User: The target is microtubule-associated proteins 1A/1B light chain 3C-like, from Batoidea: MAVVHRGQAQRFKHRKPFAARKGESTLIRSKYPQKVPVIVERYPGEVYLSSLERTKYLVPQDVIMGHFNAIIRSRLALTSSQTIYLVVKNRSLTNMSVTIGEVDQEFKDSDGFLYISYASQEMFGAS

The starting antibody Fv is: VH: EVQLVESGGGLVQPGGSLRLSCAASGFTLDVDYMVWVRQAPGKGLEWVAFIEGVWNDIYYADTMKGRFTISRDNSKNTLYLQMNSLRAEDTAVYYCTRLDYDINLLDVWGQGTLVTVSS VL: DIQMTQSPSSLSASVGDRVTITCSASSSINYAYWYQQKPGKSPKPWIYRTSNLASGVPSRFSGSGSGTDFTLTISSLQPEDFATYYCQHKSDDSITFGQGTKVEIK

Co-folded model of the target and the binder:
Amino acid sequence: MAVVHRGQAQRFKHRKPFAARKGESTLIRSKYPQKVPVIVERYPGEVYLSSLERTKYLVPQDVIMGHFNAIIRSRLALTSSQTIYLVVKNRSLTNMSVTIGEVDQEFKDSDGFLYISYASQEMFGAS
Amino acid sequence: EVQLVESGGGLVQPGGSLRLSCAASGFTLDVDYMVWVRQAPGKGLEWVAFIEGVWNDIYYADTMKGRFTISRDNSKNTLYLQMNSLRAEDTAVYYCTRLDYDINLLDVWGQGTLVTVSS
Amino acid sequence: DIQMTQSPSSLSASVGDRVTITCSASSSINYAYWYQQKPGKSPKPWIYRTSNLASGVPSRFSGSGSGTDFTLTISSLQPEDFATYYCQHKSDDSITFGQGTKVEIK
């Protein structure tokens, strides 16, 4: 169904045209109506944190952002002294008690995916 | 019992084609990633391709150059590798393996099937 | 793409020796994975997420590292440990193995 060629694994929106992304999200949301298809990528310009081993996540709607933050920290192999920020549409998510479903309702992209970036303290907190 | 069994290897001339199969048992192919890895005689492990379980996206190593196609048939619980335009350097044991969705470990391996490309 | 370089390529050791195998990534990665392979056999999962032993792996094995440098250590080598060990990394779109380290009887 979907074939993604290596060497084009840039940002998800760059490596897949809109129609393909919309088709994929529509199918996934239909098959898993209680879950949210989430794209998790480094914040633009991030150079202190590594890329994740996987960028596409299917997350139950009721997962709170604090738990999701902990999942991302674990997949980045971060130590307790390292801070990351989860960023949606250029705004840091500061309320860790909201659910992924609530974030999805407010910030879902026109292609049907929810886009969340992660940023280091050095990149996002430097202002 | 979780098991992967490869078949379809054999002797083929350069420029020829083969289709490898990997029959899965004890689990279904719809969650974990399925992976082809090859090993040339006396050489190390080399990743060939993988297909995502839930998302169905497919990725190939650059060395395949569009010659190989990974696919699966969930109704037969079987993974495939279609290999076209074979070259001598494709001679290897081809392993089917499962990448665990949660921890990204290649945790189940088949016994492999030998492909020999020789004129 | 990230390259994984193992050192040494091979080593000879005696039963009871402490053995350390290194794996260097061309740029920083989150986790390394390790596999054991004996001649004529399929690889076996050995270590995941840098330091966690796979099921059935003896406690004399350990893994460590961060950033670009990762190690597999055998505290007291046993006869069944003579094998080739591969490190591995996964990115979103690729899987990369090191070239392997063969551990042989001295």

Where is the site?

Advisor: It spans a hydrophobic patch around target Ile28, Pro37, Leu58 and Phe113, the loop carrying Glu53, and the basic residues Arg15, Lys16, Arg54, Lys56 and Arg75. Numbering is sequential along each chain. All structures and binding effects here are computed, not measured.

User: What does light-chain p.Ser94Asp do?

Advisor: Ser94 has no stable target contact. Predicted binding is essentially unchanged, so the starting design remains the baseline. The aspartate finds no partner either.

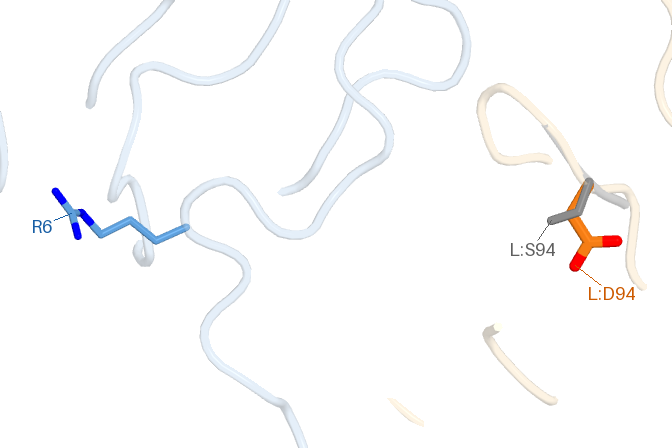
Light-chain p.Ser94Asp near target Arg6, with the old side chain gray, the new one orange and target residues blue. In every panel, a dashed line is a polar contact in that particular model; only those that persist from model to model count as bonds in the text.

User: And light-chain p.Asp93Gln?

Advisor: Asp93 also lacks a lasting contact. This mutant outperforms in silico and becomes the baseline. Gln93 only grazes target Ala9, Gln10 and Arg15, while heavy-chain Glu52 loses its salt bridge to target Lys56, so the contacts leave the gain unexplained.

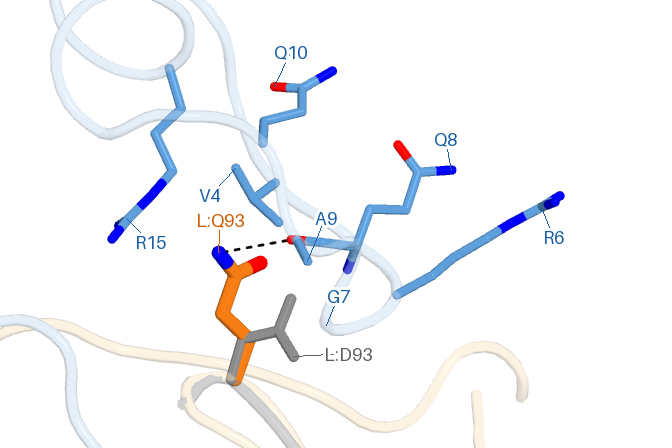
Light-chain p.Asp93Gln beside target Ala9, Gln10 and Arg15.

User: What about heavy-chain p.Trp55Phe + p.Asn104Asp?

Advisor: Trp55 rests against target Ile28, Pro37, Lys56 and Phe113; Asn104 hydrogen-bonds to target Glu53. Predicted binding is stronger, and both substitutions carry forward. Phe55 keeps those contacts and adds target Tyr57, while Asp104 forms salt bridges with target Arg54 and Arg75. A better ring fit, complementary charge or both could be responsible.

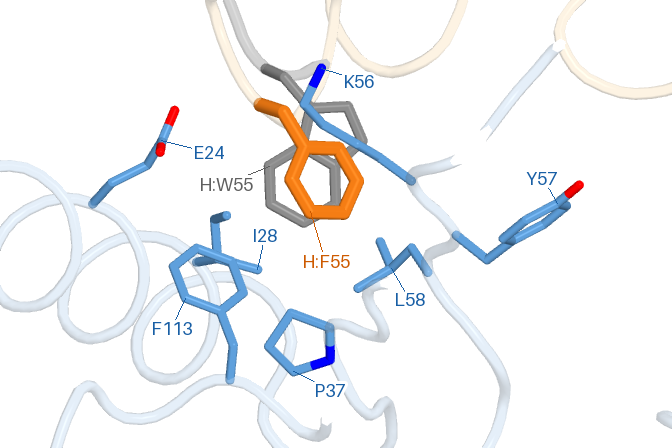
Heavy-chain p.Trp55Phe among target Ile28, Pro37, Lys56, Tyr57 and Phe113.

User: How does light-chain p.Asp92Pro fare?

Advisor: Asp92 hydrogen-bonds to target Thr55 and pairs backbone to backbone with Glu53. The mutant underperforms in silico and is dropped. Proline touches both residues but makes none of those bonds, probably because it lacks both a backbone NH and a polar side chain.

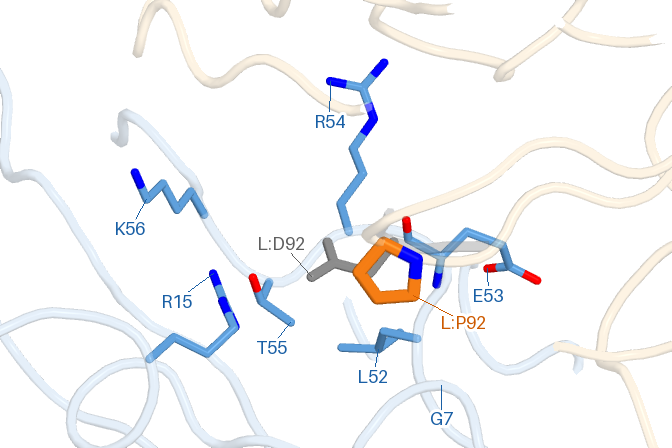
Light-chain p.Asp92Pro beside target Glu53 and Thr55.

User: And heavy-chain p.Phe55Leu?

Advisor: Phe55 sits in the hydrophobic patch. Predicted binding is much weaker, so phenylalanine stays. The antibody shifts, leaving Leu55 against target Lys16 and Ala20. Hydrophobicity alone seems insufficient: the patch probably needs the broad, flat surface of an aromatic ring.

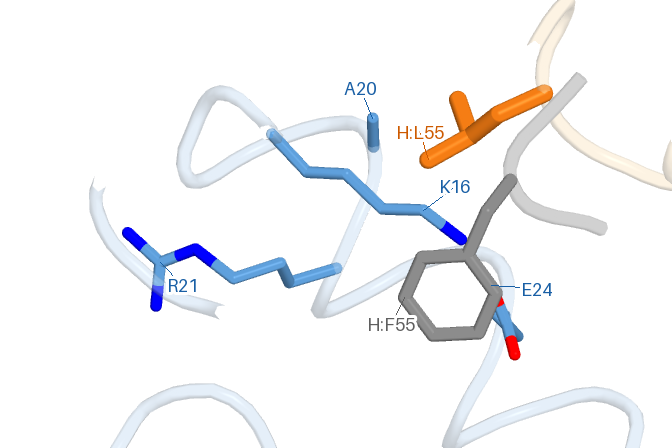
Heavy-chain p.Phe55Leu, with the designs superposed, near target Lys16 and Ala20.

User: What happens with heavy-chain p.Ile103Trp?

Advisor: Ile103 only brushes target Arg75. The mutant performs comparably in silico and is not kept. Tryptophan makes no persistent contact, so its bulk apparently goes unused.

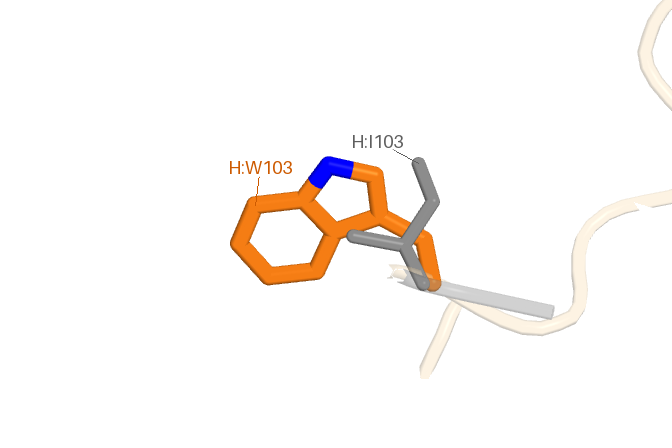
Close-up of heavy-chain p.Ile103Trp.

User: And heavy-chain p.Asp30Asn + light-chain p.Arg49Gln?

Advisor: Asp30 skims target Lys31 and Tyr32; Arg49 hydrogen-bonds to target Ser74, though close to the like-charged Arg75. The pair underperforms badly in silico and is discarded. Neither new amide holds a contact. Losing the hydrogen bond or the attraction toward Lys31 may matter, but their effects cannot be separated.

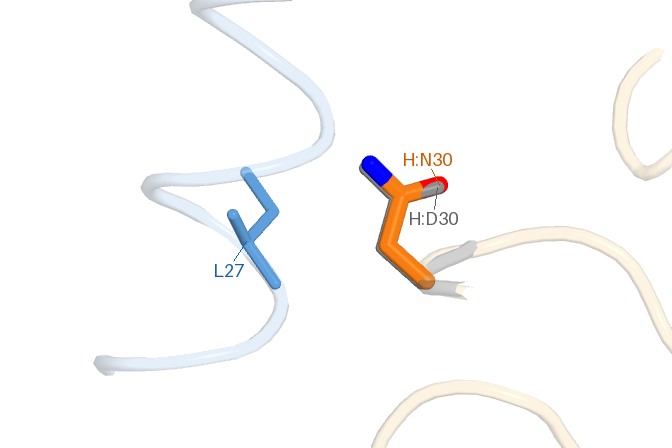
Heavy-chain p.Asp30Asn, with the designs superposed, near target Leu27.

User: What about heavy-chain p.Tyr33Ala + light-chain p.Gln93Asp?

Advisor: Tyr33 lies against target Arg54 and hydrogen-bonds to it; Gln93 now touches target Ala9. Predicted binding is about the same, and the baseline stands. Ala33 loses the arginine, and Asp93 scarcely reaches Ala9. The tyrosine looks dispensable, and glutamine's earlier advantage may depend on context.

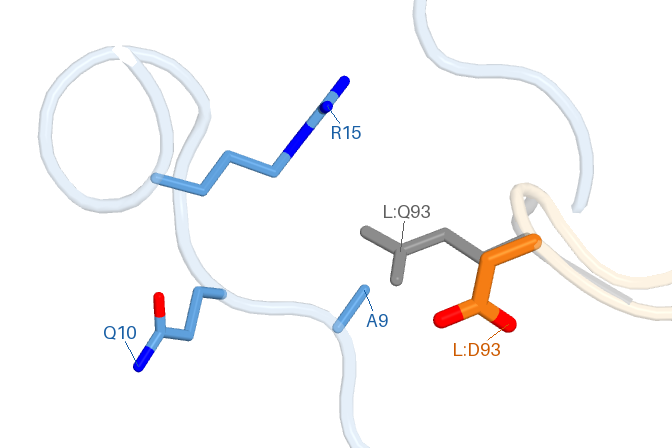
Light-chain p.Gln93Asp beside target Ala9, Gln10 and Arg15.

User: And heavy-chain p.Tyr33Asp?

Advisor: This replaces the same tyrosine against target Arg54. The mutant outperforms in silico, becoming the baseline. Asp33 forms a salt bridge with that arginine, and heavy-chain Phe55 adds target Leu58. Since the alanine-containing pair brings no gain, the charge probably matters more than removing the ring.

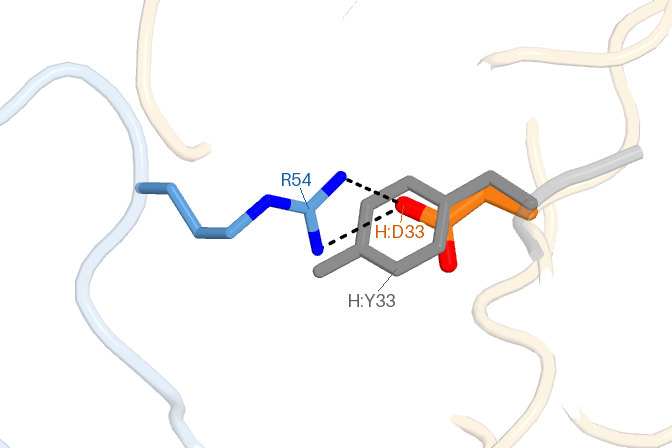
Heavy-chain p.Tyr33Asp beside target Arg54.

User: What does heavy-chain p.Tyr101Gln do?

Advisor: Tyr101 leans on target Arg54, hydrogen-bonds to the Leu58 backbone and uses its own backbone to bond with Arg75. Predicted binding holds level, and tyrosine stays. The Gln101 backbone bonds to both arginines, suggesting that the ring is optional.

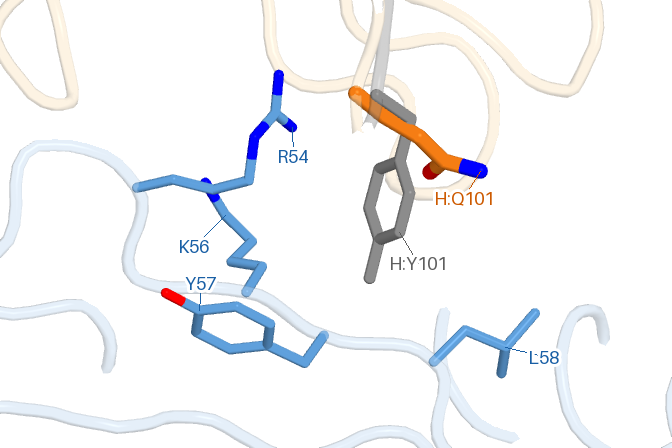
Heavy-chain p.Tyr101Gln near target Arg54 and Leu58.

User: And heavy-chain p.Asp100Trp?

Advisor: Asp100 has only a glancing contact with target Arg54. Little changes in silico, so the baseline is retained. Trp100 engages nothing consistently, which fits a peripheral position.

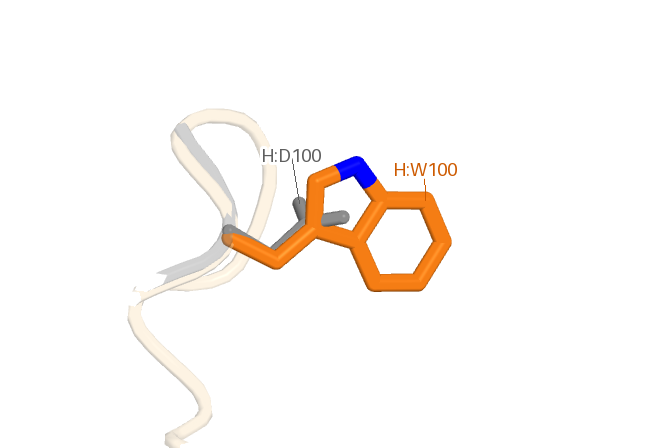
Close-up of heavy-chain p.Asp100Trp.

User: How about heavy-chain p.Asp57Ile + light-chain p.His89Asn?

Advisor: Asp57 forms salt bridges with target Arg15, Lys16 and Lys56; His89 touches target Glu53. Predicted binding is far weaker, and neither substitution is kept. The mutant cannot be placed reliably, so its contacts are unknown. Removing an acid from that basic cluster is a plausible cause, although the light-chain change may contribute.

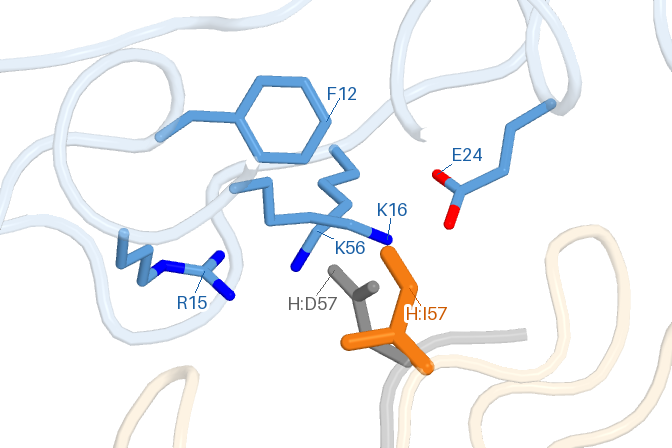
Heavy-chain p.Asp57Ile, overlaid on the baseline pose, near target Arg15, Lys16 and Lys56.

User: And heavy-chain p.Phe55Thr + p.Asp57Asn?

Advisor: Phe55 occupies the hydrophobic patch and Asp57 the adjoining basic cluster. This mutant underperforms by a wide margin in silico and is rejected. Again, no dependable binding geometry emerges. Losing both ring and charge probably undermines this region, though Asp57's own share remains unresolved.

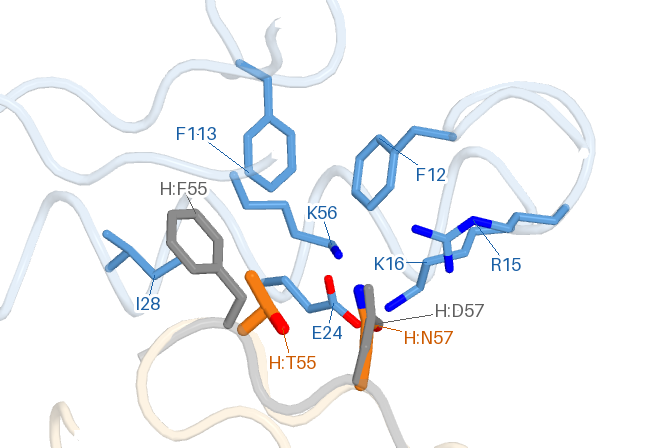
Heavy-chain p.Phe55Thr + p.Asp57Asn, overlaid on the baseline pose, near target Lys16, Ile28, Lys56 and Phe113.

User: What comes of heavy-chain p.Tyr59Phe?

Advisor: Tyr59 hydrogen-bonds to target Arg15 and Lys56. Predicted binding is similar, leaving the baseline in place. Phenylalanine loses those bonds but rests against Arg15, so the hydroxyl appears to add little overall.

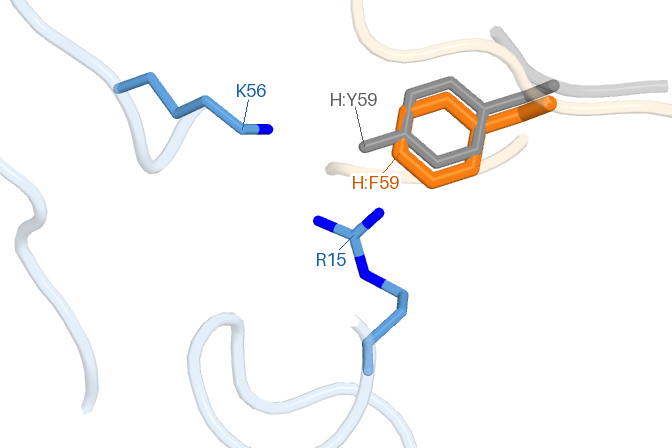
Heavy-chain p.Tyr59Phe beside target Arg15 and Lys56.

User: And heavy-chain p.Asp104Trp + light-chain p.Asn30Ile?

Advisor: Asp104 bridges target Arg54 and Arg75. Asn30 hydrogen-bonds to target Ser50, Glu53 and the backbones of Ser51 and Arg75, and touches Leu76. Predicted binding is weaker, so both originals stay. Trp104 lies against target Glu53 and Arg54 without salt bridges, and heavy-chain Asp33 loses its bridge too. Ile30 retains only the Glu53 and Leu76 contacts. Lost charge pairing may explain the decline, but neither substitution is tested alone.

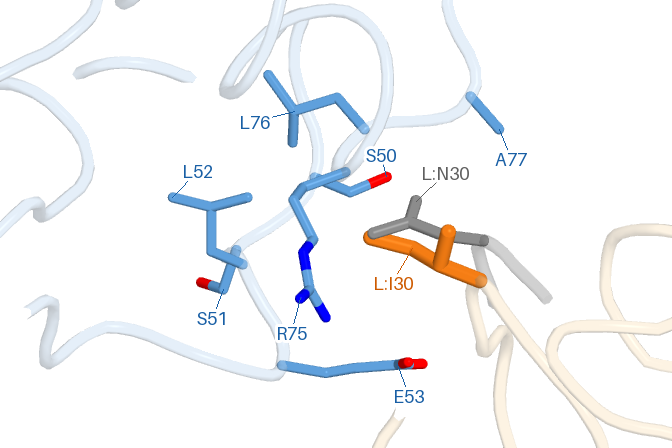
Light-chain p.Asn30Ile near target Ser50, Glu53 and Leu76.

User: What about light-chain p.Asn30Ser?

Advisor: Asn30 starts with that same hydrogen-bond network. The mutant roughly matches the baseline in silico and is not adopted. Serine keeps its backbone bond to target Glu53 and gains a bond to the Leu76 backbone, suggesting that another small polar residue can serve.

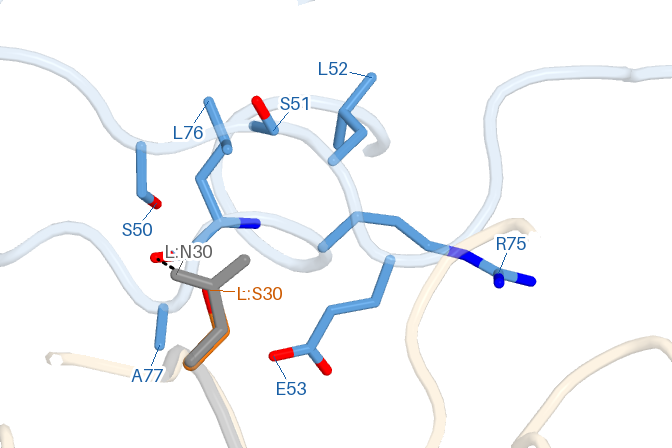
Light-chain p.Asn30Ser near target Ser50, Glu53 and Leu76.

User: Which design is best overall?

Advisor: The one carrying heavy-chain p.Tyr33Asp + p.Trp55Phe + p.Asn104Asp and light-chain p.Asp93Gln, whose predicted binding is much stronger than the starting design's: VH: EVQLVESGGGLVQPGGSLRLSCAASGFTLDVDDMVWVRQAPGKGLEWVAFIEGVFNDIYYADTMKGRFTISRDNSKNTLYLQMNSLRAEDTAVYYCTRLDYDIDLLDVWGQGTLVTVSS VL: DIQMTQSPSSLSASVGDRVTITCSASSSINYAYWYQQKPGKSPKPWIYRTSNLASGVPSRFSGSGSGTDFTLTISSLQPEDFATYYCQHKSDQSITFGQGTKVEIK

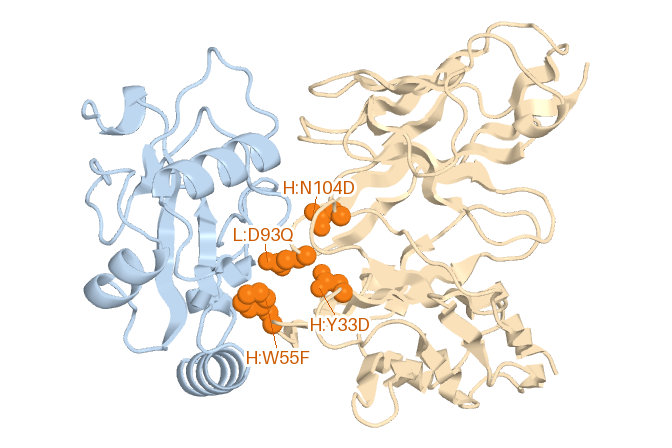
The final complex, with the target pale blue, the binder pale orange and side chains that differ from the start as orange spheres.

User: What does this target want from a binder?

Advisor: The predictions favor an aromatic anchor accompanied by well-placed acids. Heavy-chain Phe55 fills the hydrophobic patch, while heavy-chain Asp33 pairs with target Arg54, and heavy-chain Asp104 with target Arg54 and Arg75. Heavy-chain Asp57 meets target Arg15, Lys16 and Lys56. Among these acids, only Asp33 has its benefit isolated.

On the light chain, they favor hydrogen bonding from Asp92 to the target's Glu53 loop, and accept asparagine or serine at position 30. They argue against proline at light-chain 92, nonaromatic residues at heavy-chain 55, and replacing heavy-chain Asp30 and light-chain Arg49 together. Neutralizing the paired acids looks risky, and extra bulk or charge without a target partner brings no predicted gain.